Side-chain replacements in an antibody Fv directed at an AsnC/Lrp ligand binding domain protein

Target sequence: MIHAVVLISVRDESAIGAVARRVETSVHVNYVQAVRGSYNVMALVNVASHAELAFLTGIECERTEGVKDIVTHIVSCSLEGCACEPELGWLFRD

Starting Fv sequence: VH: EVQLQQSGPELVKPGASVKISCKASGYIFTNNSINWMKQSPEKSLEWIGEIRPEYGETTDNQKFKAKATLTVDKSSSTAYMQLKSLTSEDSAVYYCARTNLNYWGQGTSVTVSS VL: DIVLTQSPASLAVSLGQRATISCRASESISDDGQNIFQWYQQKPGQPPKVLIYAASQLLSGVPARFSGSGSGTDFSLNIHPVEEDDIAMYFCQQRTLDYITFGGGTKLEIK

In silico complex, binder last:
Amino acid sequence: MIHAVVLISVRDESAIGAVARRVETSVHVNYVQAVRGSYNVMALVNVASHAELAFLTGIECERTEGVKDIVTHIVSCSLEGCACEPELGWLFRD
Amino acid sequence: EVQLQQSGPELVKPGASVKISCKASGYIFTNNSINWMKQSPEKSLEWIGEIRPEYGETTDNQKFKAKATLTVDKSSSTAYMQLKSLTSEDSAVYYCARTNLNYWGQGTSVTVSS
Amino acid sequence: DIVLTQSPASLAVSLGQRATISCRASESISDDGQNIFQWYQQKPGQPPKVLIYAASQLLSGVPARFSGSGSGTDFSLNIHPVEEDDIAMYFCQQRTLDYITFGGGTKLEIK
């Protein structure tokens, strides 16, 4: 299972709500939040493969009306001594 | 693991009301909405509405707006659906499910009989 | 509202053969992410389970003998080869931001 944070910028502020609602309906998305900054929508996702992640970001998110740009960060717990489980586990429950 | 545990079967008389519960566990309750569906033996699934736990906002199917009221109790991580003025047409299995319909409760059978 | 019409309502197929279930939408389902189209399997006494998302994408853990296709108004679920474990009801479903609709369902049996 791959956990990722997907950050989405929108072309116009008026589209933030519609983009967030569309993204949250994906079977892979656990949580969506509107955020402030150069990116406007944050999604926490779980996928079984890199191919599923590519479909989520490149098709489901990228093709959503109003989406300008997407950046994806894969959450890693493979680093020796990484204590990501307690603080991050609740974000990726599924 | 994510679980949605619904209340047990209901046998009720016409004209009564019933309140079905859907208790969520294994995730942060306010991170997702809860959808409600009706399934009768001779009909497909019908979407009743969606409720978002943080502020109790709902999006309702107009067909069910006078029949069903959706609420949540954040402190117990529980969503509720109240069905009122019951008739035999309301006899069905009712399901709750998360936002993207990837997790469903086990269903609650409601039987309306005189 | 978008109405989904499934056919057939009931289907009997021999083990090892192909089952095809159709779902027709009253309005075009966009393939640019505006609408979501999915297929569900429901076994007796159980809630529905997602098989196919985004019309054609197989959910992880679903057997490769299931496939989905279609766009616009015409969608199909294909099962090949059919196995005993596939005896169930099958539903198509679409979602807009405002509402969700389901097809009428198709009962698959083994003859």
């Amino acid at each position: 299972m791959i956990h990722a944070v997907v950050l989405i910028s929108v072309r116009d502020e008026s589209a933030i709500g519609a983009v967030a609602r569309r993204v949250e309906t994906s079977v892979h998305v656990n949580y969506v939040q509107a955020v402030r900054g150069s990116y406007n929508v944050m999604a926490l996702v779980n996928v079984a493969s890199h191919a599923e992640l590519a479909f989520l970001t490149g098709i489901e998110c990228e093709r959503t009306e109003g989406v300008k740009d997407i950046v994806t960060h894969i959450v890693s717990c493979s680093l020796e001594g990484c204590a990501c489980e307690p603080e991050l586990g609740w974000l990726f429950r599924d | 693991e994510v679980q949605l545990q619904q209340s047990g079967p209901e046998l009720v008389k016409p004209g009564a009301s019933v309140k079905i519960s859907c208790k969520a566990s294994g995730y942060i309750f306010t991170n997702n909405s809860i959808n409600w569906m009706k399934q009768s033996p001779e009909k497909s699934l019908e979407w009743i509405g969606e409720i978002r736990p943080e502020y109790g906002e709902t999006t309702d199917n107009q067909k069910f707006k006078a029949k069903a009221t959706l609420t949540v109790d954040k402190s117990s991580s529980t969503a509720y659906m109240q069905l009122k003025s019951l008739t035999s047409e309301d006899s069905a299995v009712y399901y709750c499910a998360r936002t993207n319909l990837n997790y469903w409760g086990q269903g609650t059978s409601v039987t309306v009989s005189s | 509202d978008i109405v989904l019409t499934q056919s057939p309502a009931s289907l009997a197929v021999s083990l090892g053969q192909r089952a095809t279930i159709s779902c027709r939408a009253s309005e075009s389902i966009s393939d640019d992410g505006q609408n979501i189209f999915q297929w569900y399997q429901q076994k007796p006494g159980q809630p529905p389970k997602v098989l196919i998302y985004a019309a054609s994408q197989l959910l992880s853990g679903v057997p490769a003998r299931f496939s989905g296709s279609g766009s616009g108004t015409d969608f199909s679920l294909n099962i090949h080869p059919v196995e005993e474990d596939d005896i169930a009801m099958y539903f198509c479903q679409q979602r807009t931001l405002d509402y969700i609709t389901f097809g009428g369902g198709t009962k698959l049996e083994i003859k």

The target is a transcription regulator AsnC/Lrp ligand binding domain-containing protein from the Streptomyces violaceusniger group. Antibody residues carry the prefix H: (heavy chain) or L: (light chain), and target residues carry none. Numbering is sequential along each chain and follows no antibody scheme.

The starting site centres on a helix bearing Ala18, Arg21, Arg22, Glu24 and Thr25, the loop from Ser26 to Val29, and the strand residues Asn30 and Tyr31. It extends to Phe55, Glu60 and Asp94. All structures and binding changes described here come from a computational model, and none has been measured. Each mutant is built on the running best, initially the starting Fv.

(1) Model output for H:Asn31 to Leu with H:Arg52 to Tyr shows greatly impaired binding. In the starting Fv, H:Asn31 of CDR-H1 rests against Tyr31, while H:Arg52 of CDR-H2 lies near Arg21 and forms a salt bridge with Glu24. The mutant cannot be placed reliably on the target. Loss of the salt bridge is a plausible cause, but the effects of the two replacements cannot be separated, and neither is kept.

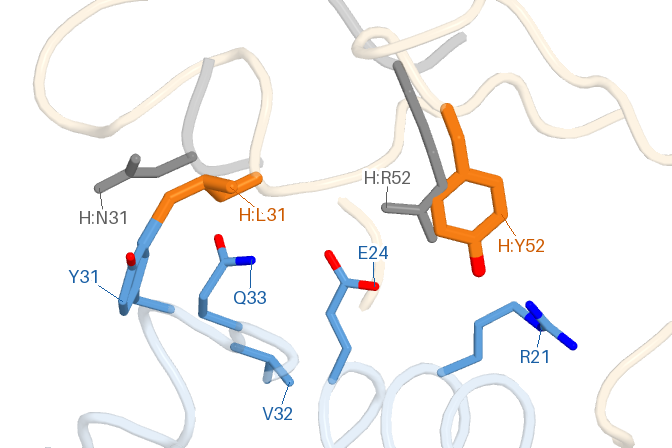
H:Asn31 to Leu and H:Arg52 to Tyr, with old side chains in gray, new ones in orange, and target residues including Arg21, Glu24 and Tyr31 in blue. Here and below, any dashes link polar atoms that lie close in one sampled model; some don't hold up in repeat predictions, and the text doesn't count them.

(2) For this binder, L:Tyr53 to Gln is predicted to hinder binding. This framework tyrosine lies against Val27, His28, Phe55 and Glu60 and hydrogen-bonds to His28. Glutamine preserves only the hydrogen bond and the Phe55 contact, although L:Leu59 now meets Val27. The broad surface of the ring appears to matter, and tyrosine stays.

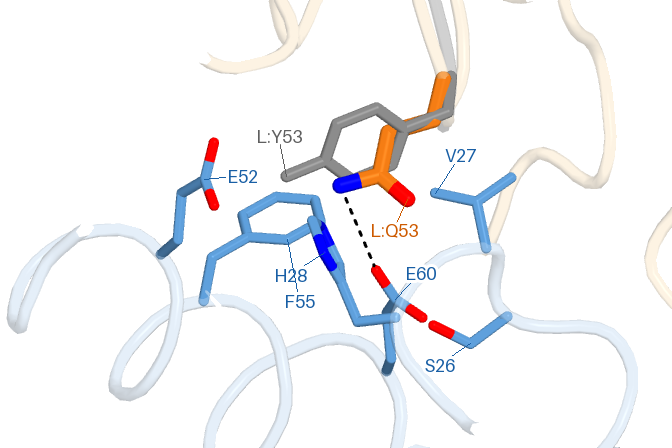
L:Tyr53 to Gln, shown with Val27, His28, Phe55 and Glu60.

(3) Versus the running best, the L:Leu58 to Lys mutant is expected to bind about equally well. Either side chain at this CDR-L2 position only grazes Glu52, so the added positive charge apparently finds no useful pairing. The replacement is not carried forward.

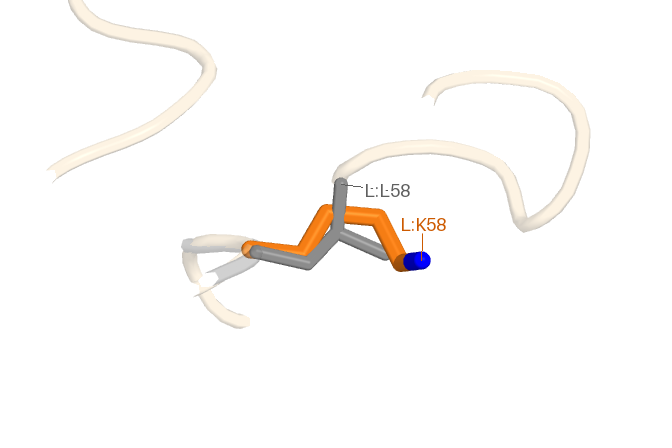
L:Leu58 to Lys, with no target residue near enough to draw.

(4) With L:Leu59 changed to Val, computed binding suffers. Leucine, also in CDR-L2, brushes Val27 and His28, whereas the shorter valine makes no lasting contact. Even this marginal reach toward the target loop may be useful, and leucine is retained.

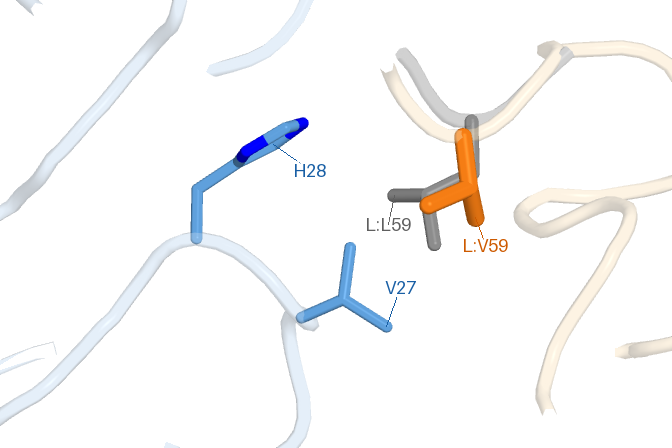
L:Leu59 to Val beside Val27 and His28.

(5) If H:Arg98 to Pro and L:Leu97 to Tyr are applied, predicted binding goes down sharply. H:Arg98 of CDR-H3 forms a salt bridge with Asp94, and L:Leu97 of CDR-L3 sits against Ala18, Arg21 and Arg22. No dependable bound arrangement emerges for the mutant. Proline removes the charge and constrains the backbone, while tyrosine may crowd the helix. Either could be responsible, and both are discarded.

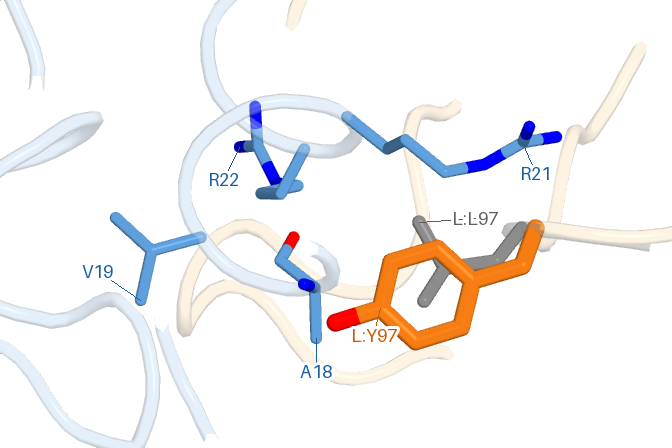
L:Leu97 to Tyr near Ala18, Arg21 and Arg22, with the mutant superimposed on the earlier design's pose.

(6) The model reports that H:Asn100 to Phe severely impairs binding. This CDR-H3 asparagine nestles against Thr25, Ser26 and Val27 and hydrogen-bonds to the backbone of Ser26 and Val29. The mutant's position on the target is uncertain. A bulky ring with no hydrogen-bonding groups probably cannot stand in for a small amide against exposed backbone, and asparagine remains.

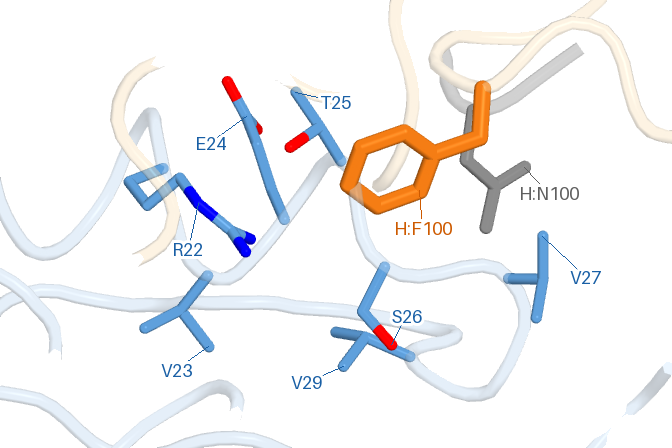
H:Asn100 to Phe overlaid on the earlier design's pose, with Thr25, Ser26, Val27 and Val29.

(7) In this Fv, L:Ile36 to Tyr helps modelled binding. The CDR-L1 isoleucine touches Arg22 and Thr25, while tyrosine touches Arg22 alone. Nearby, L:Gln34 gains contact with Ile59 and a hydrogen bond to the Glu60 backbone, though L:Asp31 approaches the like-charged Glu65. Aromatic rings pair well with arginine, and the benefit may come from that pairing or from the resettled loop. This mutant becomes the running best.

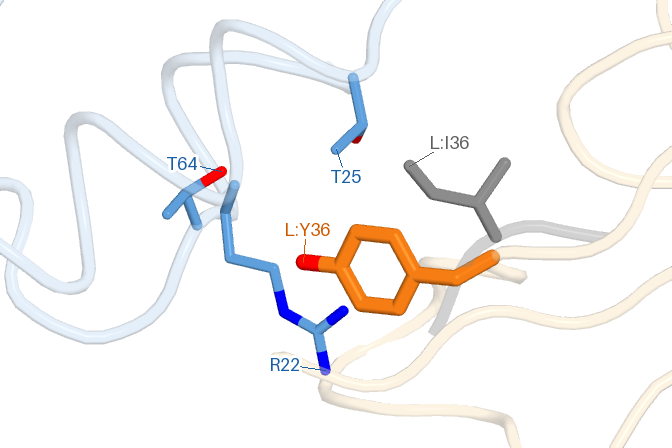
L:Ile36 to Tyr among Arg22, Thr25 and Thr64.

(8) Compared with the new running best, the L:Tyr36 to His mutant is predicted to bind worse. Histidine still lies against Arg22, and L:Asp31 even gains a salt bridge to that arginine, so the contacts do not explain the decline. The larger tyrosine ring may fill the space better, and it is kept.

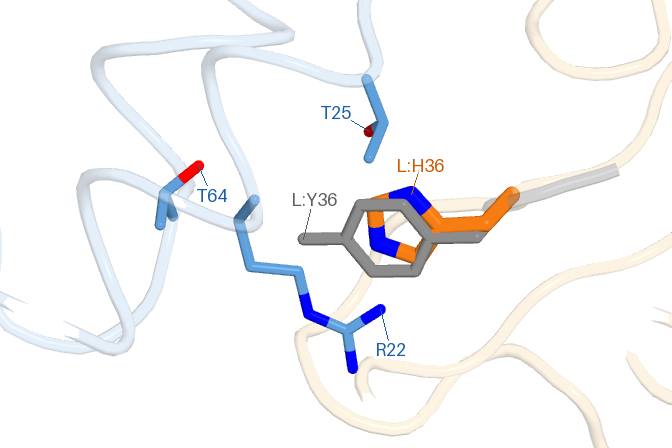
L:Tyr36 to His, shown with Arg22, Thr25 and Thr64.

(9) In the case of L:Tyr53 to Ser, binding is expected to suffer. Serine keeps the Val27 contact but gives up those with His28 and Phe55. New hydrogen bonds between L:Gln57 and His28 and between the L:Asp32 backbone and Arg63 evidently do not compensate. As with glutamine, loss of the ring is the likely cost, and the running best is unchanged.

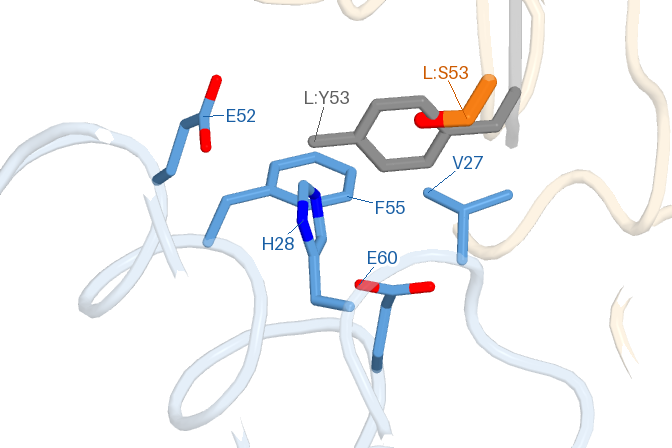
L:Tyr53 to Ser near Val27, His28 and Phe55.

(10) If L:Leu58 is replaced by Phe, computed binding goes down. Like leucine and lysine, phenylalanine has only a glancing contact with Glu52. The contacts leave unexplained why it fares worse than either, and leucine stays.

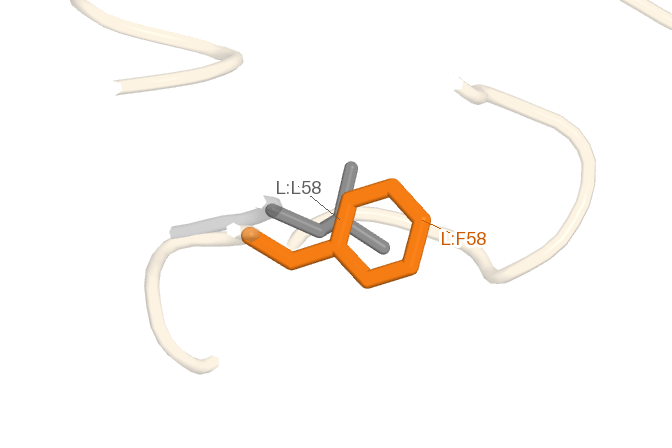
L:Leu58 to Phe, with no target residue within drawing range.

(11) Model output for H:Asn102 to Arg with L:Asp32 to Asn indicates improved binding. In CDR-H3, arginine does what asparagine did, touching Val27 and hydrogen-bonding to its backbone. In CDR-L1, the aspartate scarcely reaches Arg63, whereas asparagine rests against it and bonds to its backbone, perhaps because an amide can donate a hydrogen bond. L:Leu97 also regains contact with Ala18. The visible changes lie in the light chain, but neither replacement is tested alone, so credit cannot be assigned. Both join L:Tyr36 in the running best.

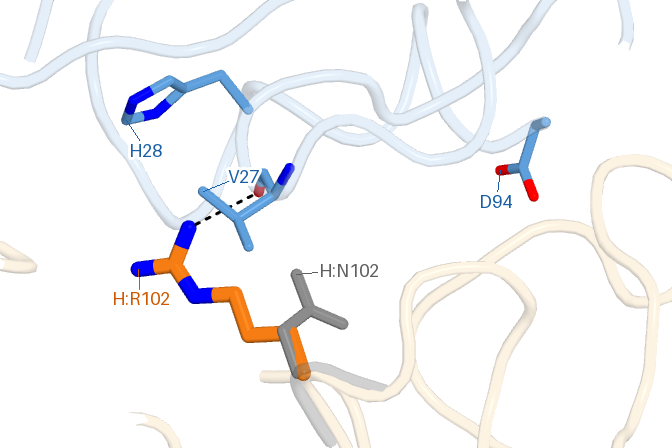
H:Asn102 to Arg, shown with Val27, His28 and Asp94.

(12) For this design, L:Tyr36 to Arg hinders predicted binding. Arginine maintains contact with Arg22 and adds a hydrogen bond to Thr64, but it brings positive charges together. L:Gln34 no longer lies against Ile59 and Arg63, and the L:Arg95 backbone loses its hydrogen bond to Arg22. Repulsion may unsettle this part of the interface, and tyrosine is retained.

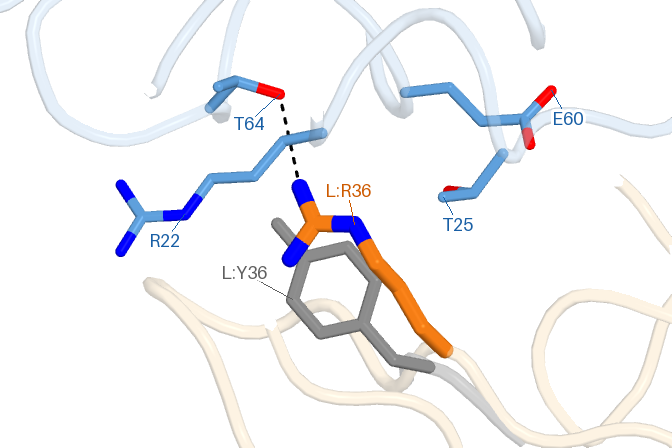
L:Tyr36 to Arg among Arg22, Thr25, Glu60 and Thr64.

(13) Relative to the running best, the H:Tyr27 to Ser mutant binds far worse in the model. Neither residue at this CDR-H1 position holds a stable target contact, yet CDR-H3 shifts. H:Thr99 trades Glu24 for Val27, and H:Asn100 bonds to the backbone of Thr25 instead of Ser26. H:Glu50 also ceases to lie near Glu24. The tyrosine may therefore brace the heavy-chain loops from within, and it is kept.

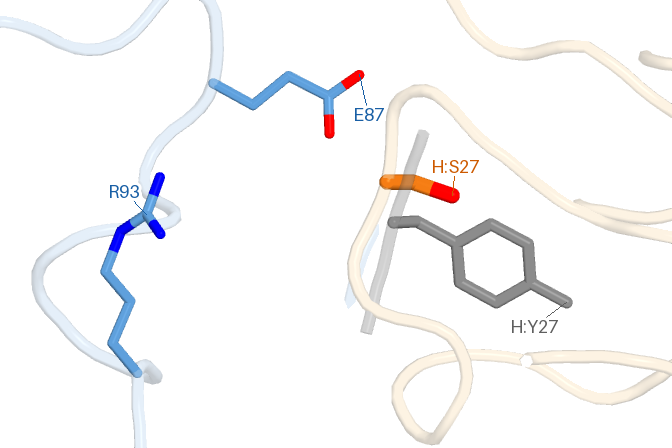
H:Tyr27 to Ser, shown with Glu87 and Arg93.

(14) With H:Glu50 to Ile and L:Gln34 to Arg, modelled binding suffers. H:Glu50 of CDR-H2, originally paired with Arg21, now sits near the like-charged Glu24. Isoleucine removes that charge but makes no persistent contact. L:Gln34 lies along Ile59, Glu60 and Arg63 and hydrogen-bonds to Thr64 and the Glu60 backbone. Of these partners arginine keeps only Glu60, adding bonds to Thr25 and the Arg22 backbone. H:Asn100 and L:Asn32 also gain hydrogen bonds, but L:Leu97 loses its packing against Ala18 and Arg22. Lost packing may outweigh the new bonds, though neither replacement can be singled out. Both are dropped.

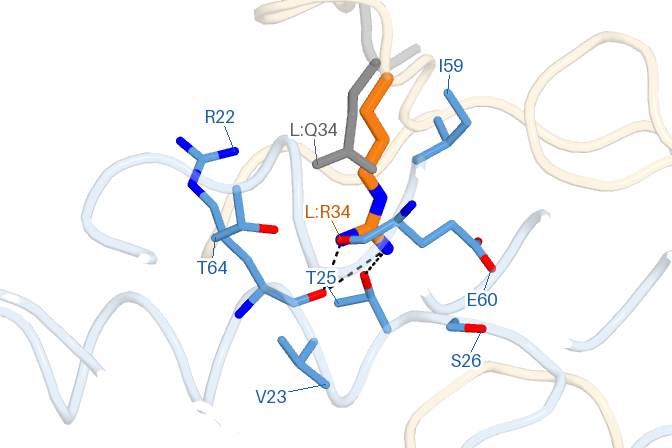
L:Gln34 to Arg near Arg22, Thr25, Ile59, Glu60 and Thr64.

(15) If H:Arg52 to Trp is applied, binding is expected to fall steeply. The salt bridge with Glu24 disappears, and the Fv docks differently, with tryptophan against the target's Ala54. Together with the earlier double mutant carrying tyrosine here, this suggests that the charge pair helps orient the antibody despite nearby Arg21. Arginine stays.

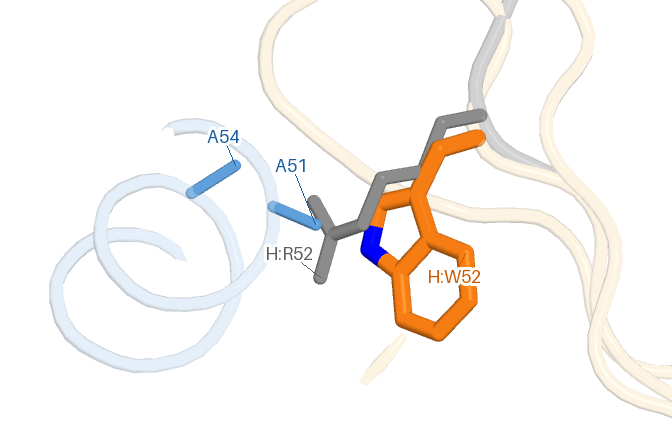
H:Arg52 to Trp near the target's Ala51 and Ala54, with the previous binder superimposed on the new pose.

The best design overall carries L:Ile36 to Tyr, H:Asn102 to Arg and L:Asp32 to Asn. It is predicted to bind far better than the starting Fv, and its interface is modelled with confidence.

Final Fv sequence: VH: EVQLQQSGPELVKPGASVKISCKASGYIFTNNSINWMKQSPEKSLEWIGEIRPEYGETTDNQKFKAKATLTVDKSSSTAYMQLKSLTSEDSAVYYCARTNLRYWGQGTSVTVSS VL: DIVLTQSPASLAVSLGQRATISCRASESISDNGQNYFQWYQQKPGQPPKVLIYAASQLLSGVPARFSGSGSGTDFSLNIHPVEEDDIAMYFCQQRTLDYITFGGGTKLEIK

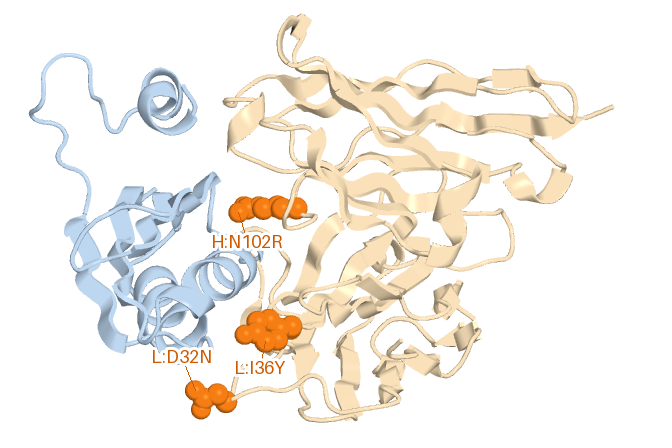
The final complex, with the target in pale blue, the binder in pale orange, and side chains that differ from the start as orange spheres.

Against this target, the predictions favor a heavy chain with a small amide at H:100, bonded to the loop backbone around Ser26, and a positive charge at H:52, facing Glu24. They also favor tyrosine at H:27, apparently for internal support. In the light chain, they prefer tyrosine at L:53 across Val27, His28 and Phe55, tyrosine at L:36 against Arg22, and a leucine at L:59 that reaches Val27. Asparagine at L:32 and arginine at H:102 are supported only as a pair. L:Gln34 and L:Leu97 contact the target's helices and seem worth preserving, although each is replaced only within a double mutant.

The predictions disfavor aromatic bulk at H:52, H:100 and L:58, smaller side chains in place of those tyrosines or L:Leu59, and a positive charge at L:36 beside Arg22. They also caution against giving up established packing for extra hydrogen bonds.